# Changing a minibinder against FliS, residue by residue

Our target was the bacterial flagellar secretion chaperone FliS.

Target sequence: MNPRLSDTQSRAQRAYQESRIRGADPQELLAILYEGLLQSVRDGQHALREQRWEDAQLALSKARRIVTYLSNSLREEGGEITKQLRPLYAFCFENIGRASLEQAPGLLDGVIKVVGELSGAWAAIARDGQPSPAHAPDTHSP

Starting binder sequence: MEEKELEEFLRTIKSLGLGEDEKELRKFFKSFKKLAKMAKNGEFSEEDAELFEEVAKVFKKLISNKKFRKLLFG

Predicted starting complex, target first:
Amino acid sequence: MNPRLSDTQSRAQRAYQESRIRGADPQELLAILYEGLLQSVRDGQHALREQRWEDAQLALSKARRIVTYLSNSLREEGGEITKQLRPLYAFCFENIGRASLEQAPGLLDGVIKVVGELSGAWAAIARDGQPSPAHAPDTHSP
Amino acid sequence: MEEKELEEFLRTIKSLGLGEDEKELRKFFKSFKKLAKMAKNGEFSEEDAELFEEVAKVFKKLISNKKFRKLLFG
Repeated sequence: MNPRLSDTQSRAQRAYQESRIRGADPQELLAILYEGLLQSVRDGQHALREQRWEDAQLALSKARRIVTYLSNSLREEGGEITKQLRPLYAFCFENIGRASLEQAPGLLDGVIKVVGELSGAWAAIARDGQPSPAHAPDTHSP
Repeated sequence: MEEKELEEFLRTIKSLGLGEDEKELRKFFKSFKKLAKMAKNGEFSEEDAELFEEVAKVFKKLISNKKFRKLLFG
């Protein structure tokens, strides 16, 4: 284990991501998470197609963590929308896991379509509707 | 019953001050529920592109409302 070299790169990446998250209002945070989810699934699919198994596992593990966070963030006050979103998140979680386990990139096509459509809705809002500072200090963390 | 769920959905949207487009919201709910059912059953195909487009169109409208976003995620 060589934690110093890996730790330095990981710290910088984590610090950057934490800075973006901490500076975002709640709507911008959701857009960041959806964008990150979509990118992680695409990265994992690319890695699977190139038979880069470790890269695929890392990307798809990150993708599942984001799906879990989104699913756990859903409020019951959302009613029927929340009820319909839960199976979509479960579909993503299961197929991301299966794609990684079975080394089957085709299982991610549906995930990319679902996440892509949802992500587009959030990305448009974060870009057009609310010009917020990229880094606001000390906001509420969920 | 799906009609009870649809009425609850419409009531929720109305409580947020959204939507004279009840026809569009009914279509959205039907499409969204079908998408969720297909996801639950693991049955997904490219034919679902129209379903995804219908869901995304209305979902984008709903998400543009801050109260709706807070309802789902706080």

Every structure and every effect on binding that I describe came from computational prediction, not from a laboratory measurement.

## Design 1: F59->H

We begin in the binder's third helix, where the predicted consequence of F59->H was weakened binding. The phenylalanine had rested against the target's L118, and with histidine the complex could not be modelled reliably. A more polar ring probably suited that greasy neighbour poorly. We kept the starting design.

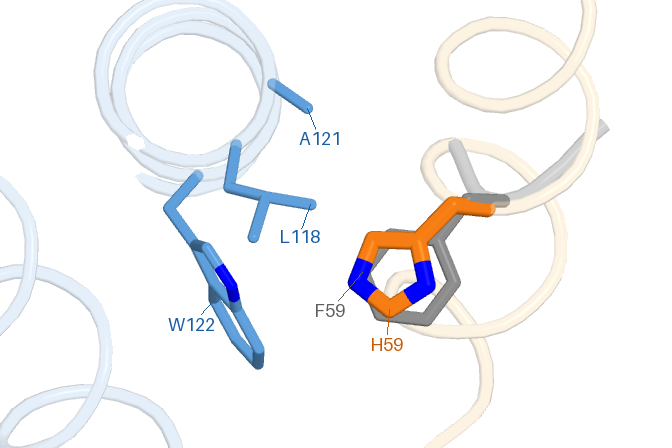
Binder change F59->H near the target's L118, A121 and W122, with the old side chain gray, the new one orange and target residues blue. Dashes in these pictures mark polar contacts in a single prediction; the text follows the consensus of the predictions, so the two can differ.

## Design 2: F59->P

With F59->P at the same binder position, predicted binding weakened. Again, no dependable pose emerged. Proline lacks both the reach of phenylalanine toward the target's L118 and the backbone NH that a helix relies on, so either could have mattered. F59 stayed.

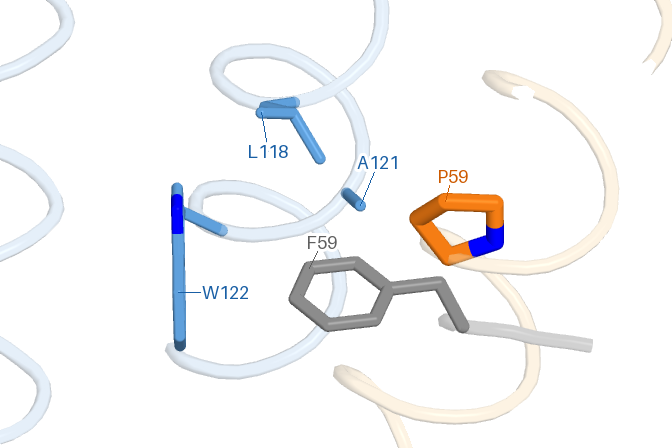
Binder change F59->P near the target's L118, A121 and W122.

## Design 3: A39->M and F73->N

If I had to sum up the prediction for A39->M with F73->N in a word, it'd be worse. The binder's A39, in helix two, had touched the target's L88 and F91, while its F73, in the tail, had nestled among target residues L30, S73, L74 and W122. The new pose was uncertain. A polar amide in that largely oily pocket looked suspect, but the changes came together, and both were dropped.

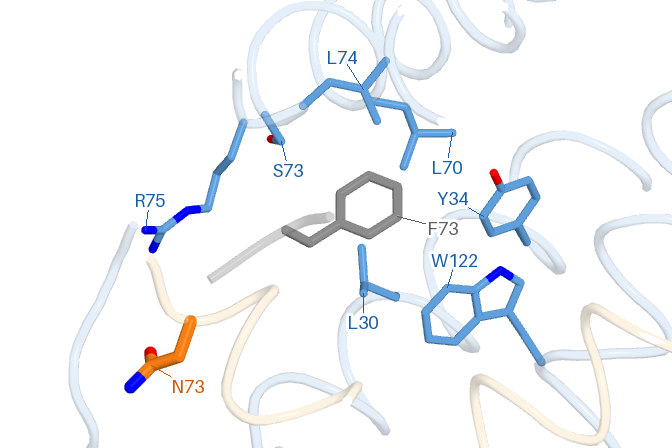
Binder change F73->N, laid onto the earlier pose, near the target's L30, S73, L74 and W122.

## Design 4: I63->Y and L71->F

The outcome of I63->Y with L71->F was a predicted loss of binding. The binder's I63, in helix three, had lain against the target's W122 and I125, and its L71, in helix four, against the target's E77 and G78. Bulky rings may have crowded these sites, though without a trustworthy pose I couldn't blame either one. The starting design stood.

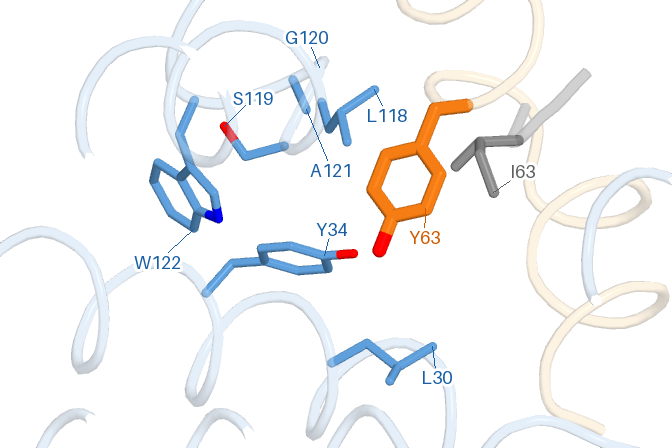
Binder change I63->Y near the target's L30, Y34, L118, A121 and W122.

## Design 5: F52->L

Back in the binder's third helix, the predicted consequence of F52->L was strengthened binding. Leucine met the same target residues as phenylalanine, K113, V114 and E117, and the binder's F44 gained contact with the target's V114. My inference is that a smaller hydrophobic side chain let the surfaces settle together. This became the best design so far.

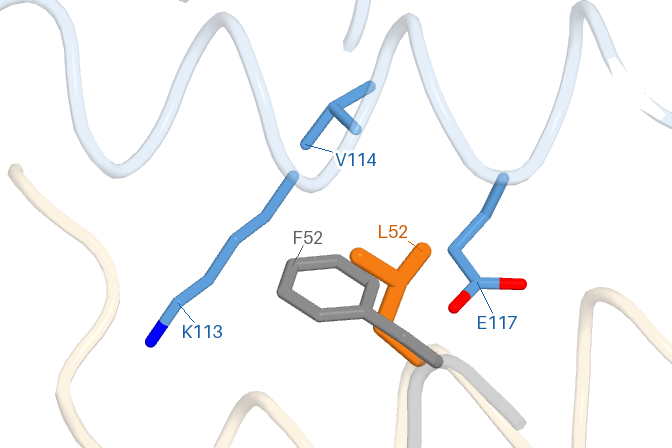
Binder change F52->L beside the target's K113, V114 and E117.

## Design 6: E5->W

With E5->W, in the binder's first helix, modelled binding weakened. The glutamate had leaned on the target's E80 despite their shared negative charge. Tryptophan removed that repulsion but only grazed E80, while the binder's F44 picked up the target's G110. Perhaps the large ring fitted this charged spot poorly. We kept E5.

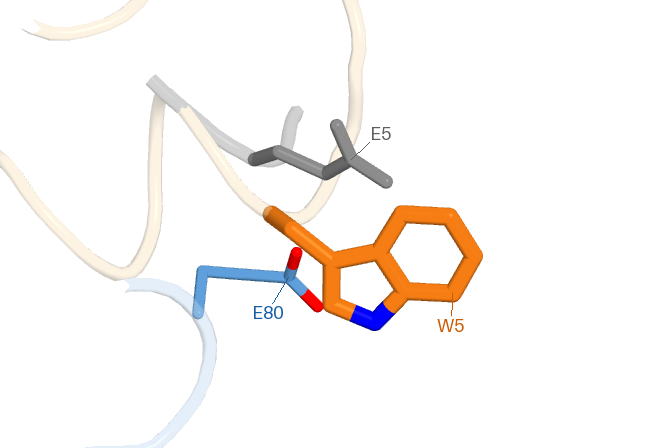
Binder change E5->W near the target's E80.

## Design 7: A36->S

In a word, the prediction for A36->S was better. This residue in the binder's second helix kept alanine's contacts with the target's Q84 and P87, and added hydrogen bonds to Q84, including its backbone. Elsewhere, the binder's F44 gained the target's G110 and K113, and its E53 also reached K113. A small hydroxyl with a partner close by plausibly explained the gain, and S36 joined the best design so far.

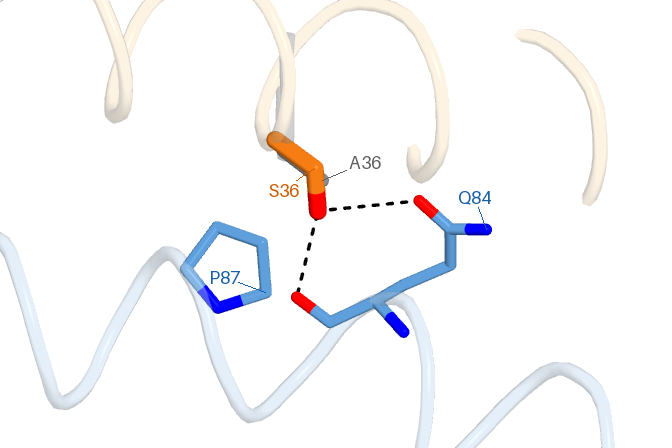
Binder change A36->S beside the target's Q84 and P87.

## Design 8: G74->P

At the binder's very end, the outcome of G74->P was no real change in predicted binding. Glycine had only brushed the target's P26 and R75. Proline sat more fully against R75, but the binder's L71 lost the target's G78, so the two effects may have cancelled. The change was set aside.

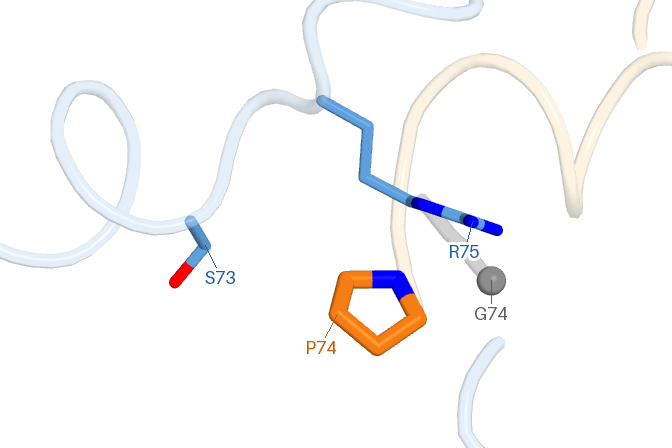
Binder change G74->P near the target's S73 and R75.

## Design 9: F32->S

The predicted consequence of F32->S, in the binder's second helix, was preserved binding. The ring had spanned the target's I81, Q84, L85 and L88, whereas serine touched only Q84 and hydrogen-bonded to it.

Notice that the pose shifted. The binder's F28, F29 and K33 lost their respective contacts with the target's I81, E80 and Q84. Its T12 and F9 took up I81 and Q84, and its E8 came near the like charge of E80. The new arrangement apparently made up for the missing ring, but offered no advantage, so F32 remained.

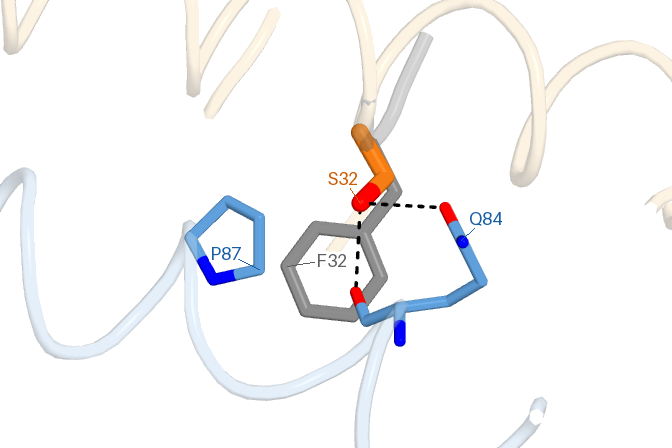
Binder change F32->S near the target's Q84 and P87, with the old binder laid onto the new pose.

## Design 10: A39->L

With A39->L, further along that binder helix, predicted binding improved. Leucine faced the target's L88 and F91 just as alanine had, although the binder's L35 lost touch with L88. The larger side chain probably filled this hydrophobic patch better. Methionine had been tried here only alongside F73->N, so it gave no fair comparison. L39 entered the best design so far.

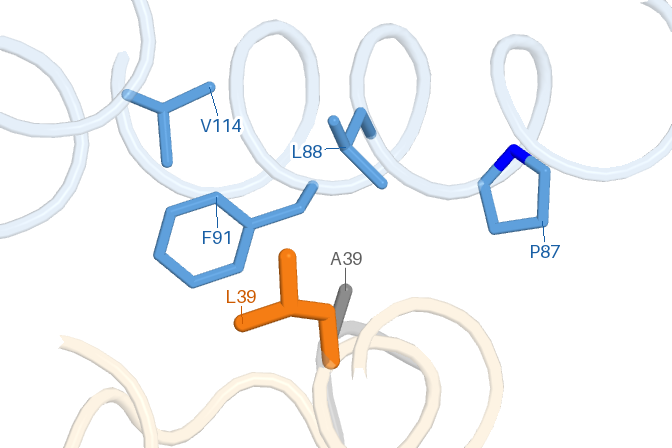
Binder change A39->L near the target's P87, L88, F91 and V114.

## Design 11: E5->Q

If I had to sum up the modelled effect of E5->Q in a word, it'd be neutral. Glutamine kept the binder's contact with the target's E80 and shed the negative charge. Set beside tryptophan, this suggested that keeping the contact mattered more than relieving the repulsion. The best design so far was unchanged.

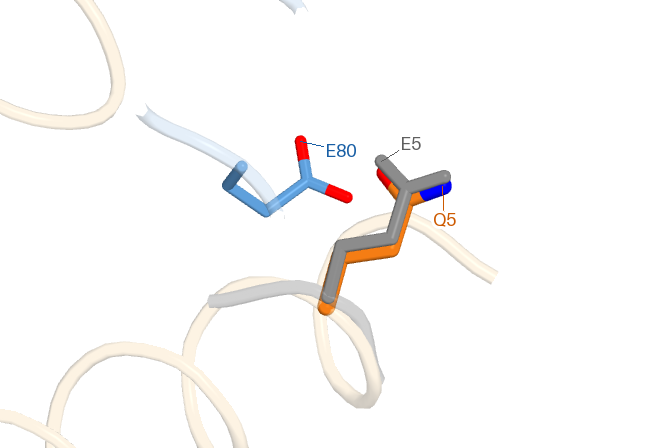
Binder change E5->Q beside the target's E80.

## Design 12: F44->N, L52->D and F73->I

The outcome of F44->N, L52->D and F73->I together was a large predicted loss of binding, with no credible pose. The binder's loop residue F44 had covered the target's F91, G110, K113 and V114, and its L52 had adjoined that patch. Both became polar, and aspartate would have brought a negative charge near the target's E117. Meanwhile, the binder's F73 gave up its ring by the target's L30 and W122. I suspected the polar pair, but couldn't separate the changes. None was kept.

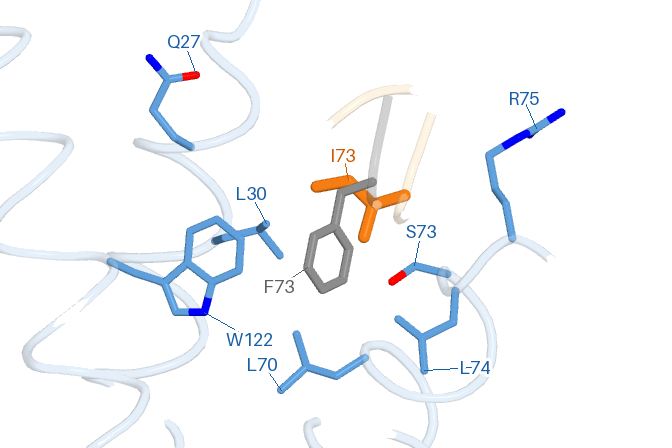
Binder change F73->I near the target's L30, S73, L74 and W122.

## Design 13: L52->F

The predicted consequence of L52->F, restoring the binder's original residue, was weakened binding. The ring kept the target's V114 and E117, left K113 and reached L88 and L118, while the binder's F32 lost L88. The charges actually looked friendlier: the binder's K60 formed a salt bridge with the target's E117, and its E53 no longer sat near that like charge. The contacts alone didn't explain the result, but it agreed with design 5, and leucine stayed.

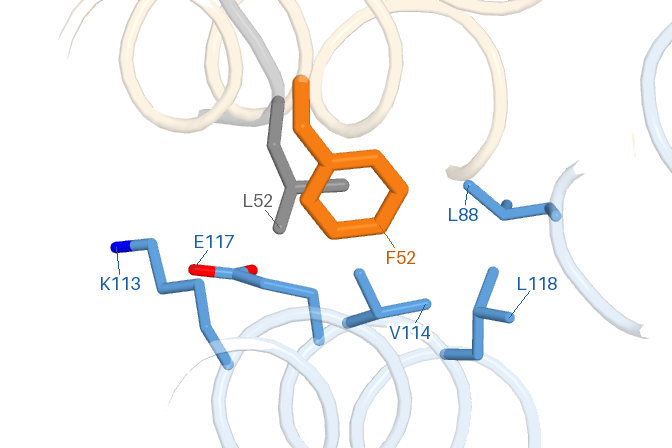
Binder change L52->F near the target's L88, K113, V114, E117 and L118.

## Design 14: F73->V

With F73->V, in the binder's tail, predicted binding held steady. Valine retained the target's L30 but let go of S73, L74 and W122. So the ring seemed dispensable despite its broad contact, a reason not to pin the earlier combined losses on its removal alone. With nothing gained, we kept F73.

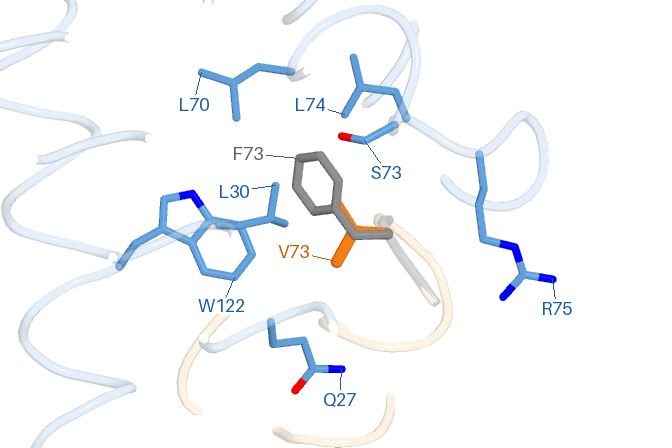
Binder change F73->V near the target's L30, S73, L74 and W122.

## Design 15: E5->Q, F29->M and G74->P

My one word for the prediction on E5->Q, F29->M and G74->P would be better. The binder's Q5 touched the target's E80 without repulsion, and its P74 settled against the target's R75. In helix two, the flexible M29 reached the target's I81 as well as E80, which F29 had already touched. Q5 and P74 had each been neutral alone, making methionine a tempting explanation, but it was never tried by itself. All three entered the best design so far.

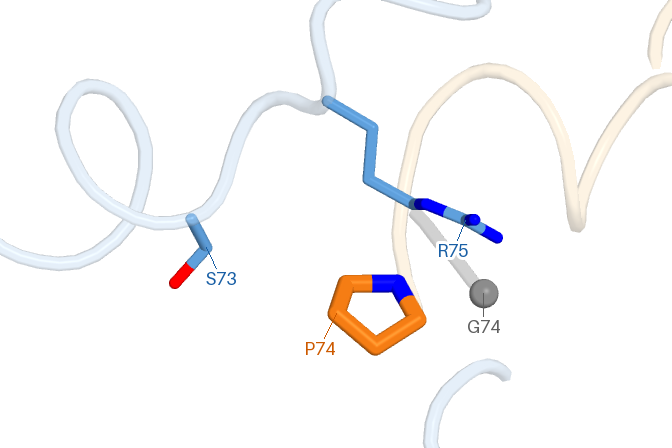
Binder change G74->P beside the target's S73 and R75.

## Design 16: I13->M and S64->K

The outcome of I13->M with S64->K was a predicted gain in binding. Binder position 13, in helix one, had no lasting target contact before or after. In helix three, K64 just skimmed the target's I125, where serine had made no consistent contact, and the binder's F59 lost the target's L85 and L118. These contacts didn't account for the gain. Both changes were carried forward.

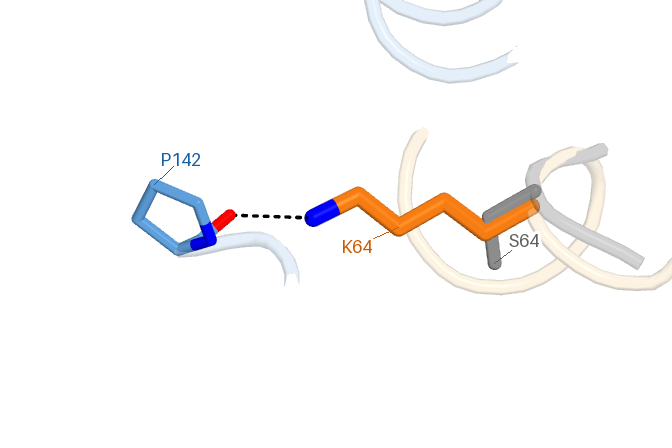
Binder change S64->K shown with the target's P142.

## What FliS asked of a binder

Design 16 was the best overall, with a confidently modelled interface and predicted binding far better than at the start. It carried E5->Q, I13->M, F29->M, A36->S, A39->L, F52->L, S64->K and G74->P.

Final binder sequence: MEEKQLEEFLRTMKSLGLGEDEKELRKFMKSFKKLSKMLKNGEFSEEDAELLEEVAKVFKKLIKNKKFRKLLFP

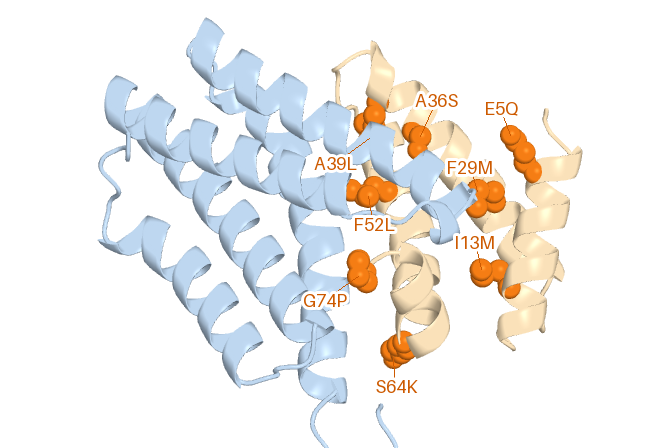
The final complex, with the target pale blue, the binder pale orange and side chains that differ from the start as orange spheres.

So what did the predictions favor? Chiefly, hydrophobic side chains sized to their sites: leucine over alanine at binder position 39, against the target's L88 and F91, and leucine over phenylalanine at 52, against the target's V114. Binder position 36 did best with a small serine hydrogen-bonding to the target's Q84, and 59 with phenylalanine, which ended up against the target's A121.

The binder's F44, I63 and L71 also carried the modelled interface, though they were changed only in combinations. Around them, its K33, E53 and K60 formed salt bridges with the target's E80, K113 and E117, respectively, and its K70, L71 and L72 made backbone hydrogen bonds to the target's R75 and G78. Binder positions 32 and 73 were more forgiving than their broad contacts suggested, accepting serine and valine.

The predictions argued against histidine or proline at binder position 59 and tryptophan at 5. Less certainly, they discouraged polar residues at 44 and 52, asparagine at 73, and added bulk at 63 and 71.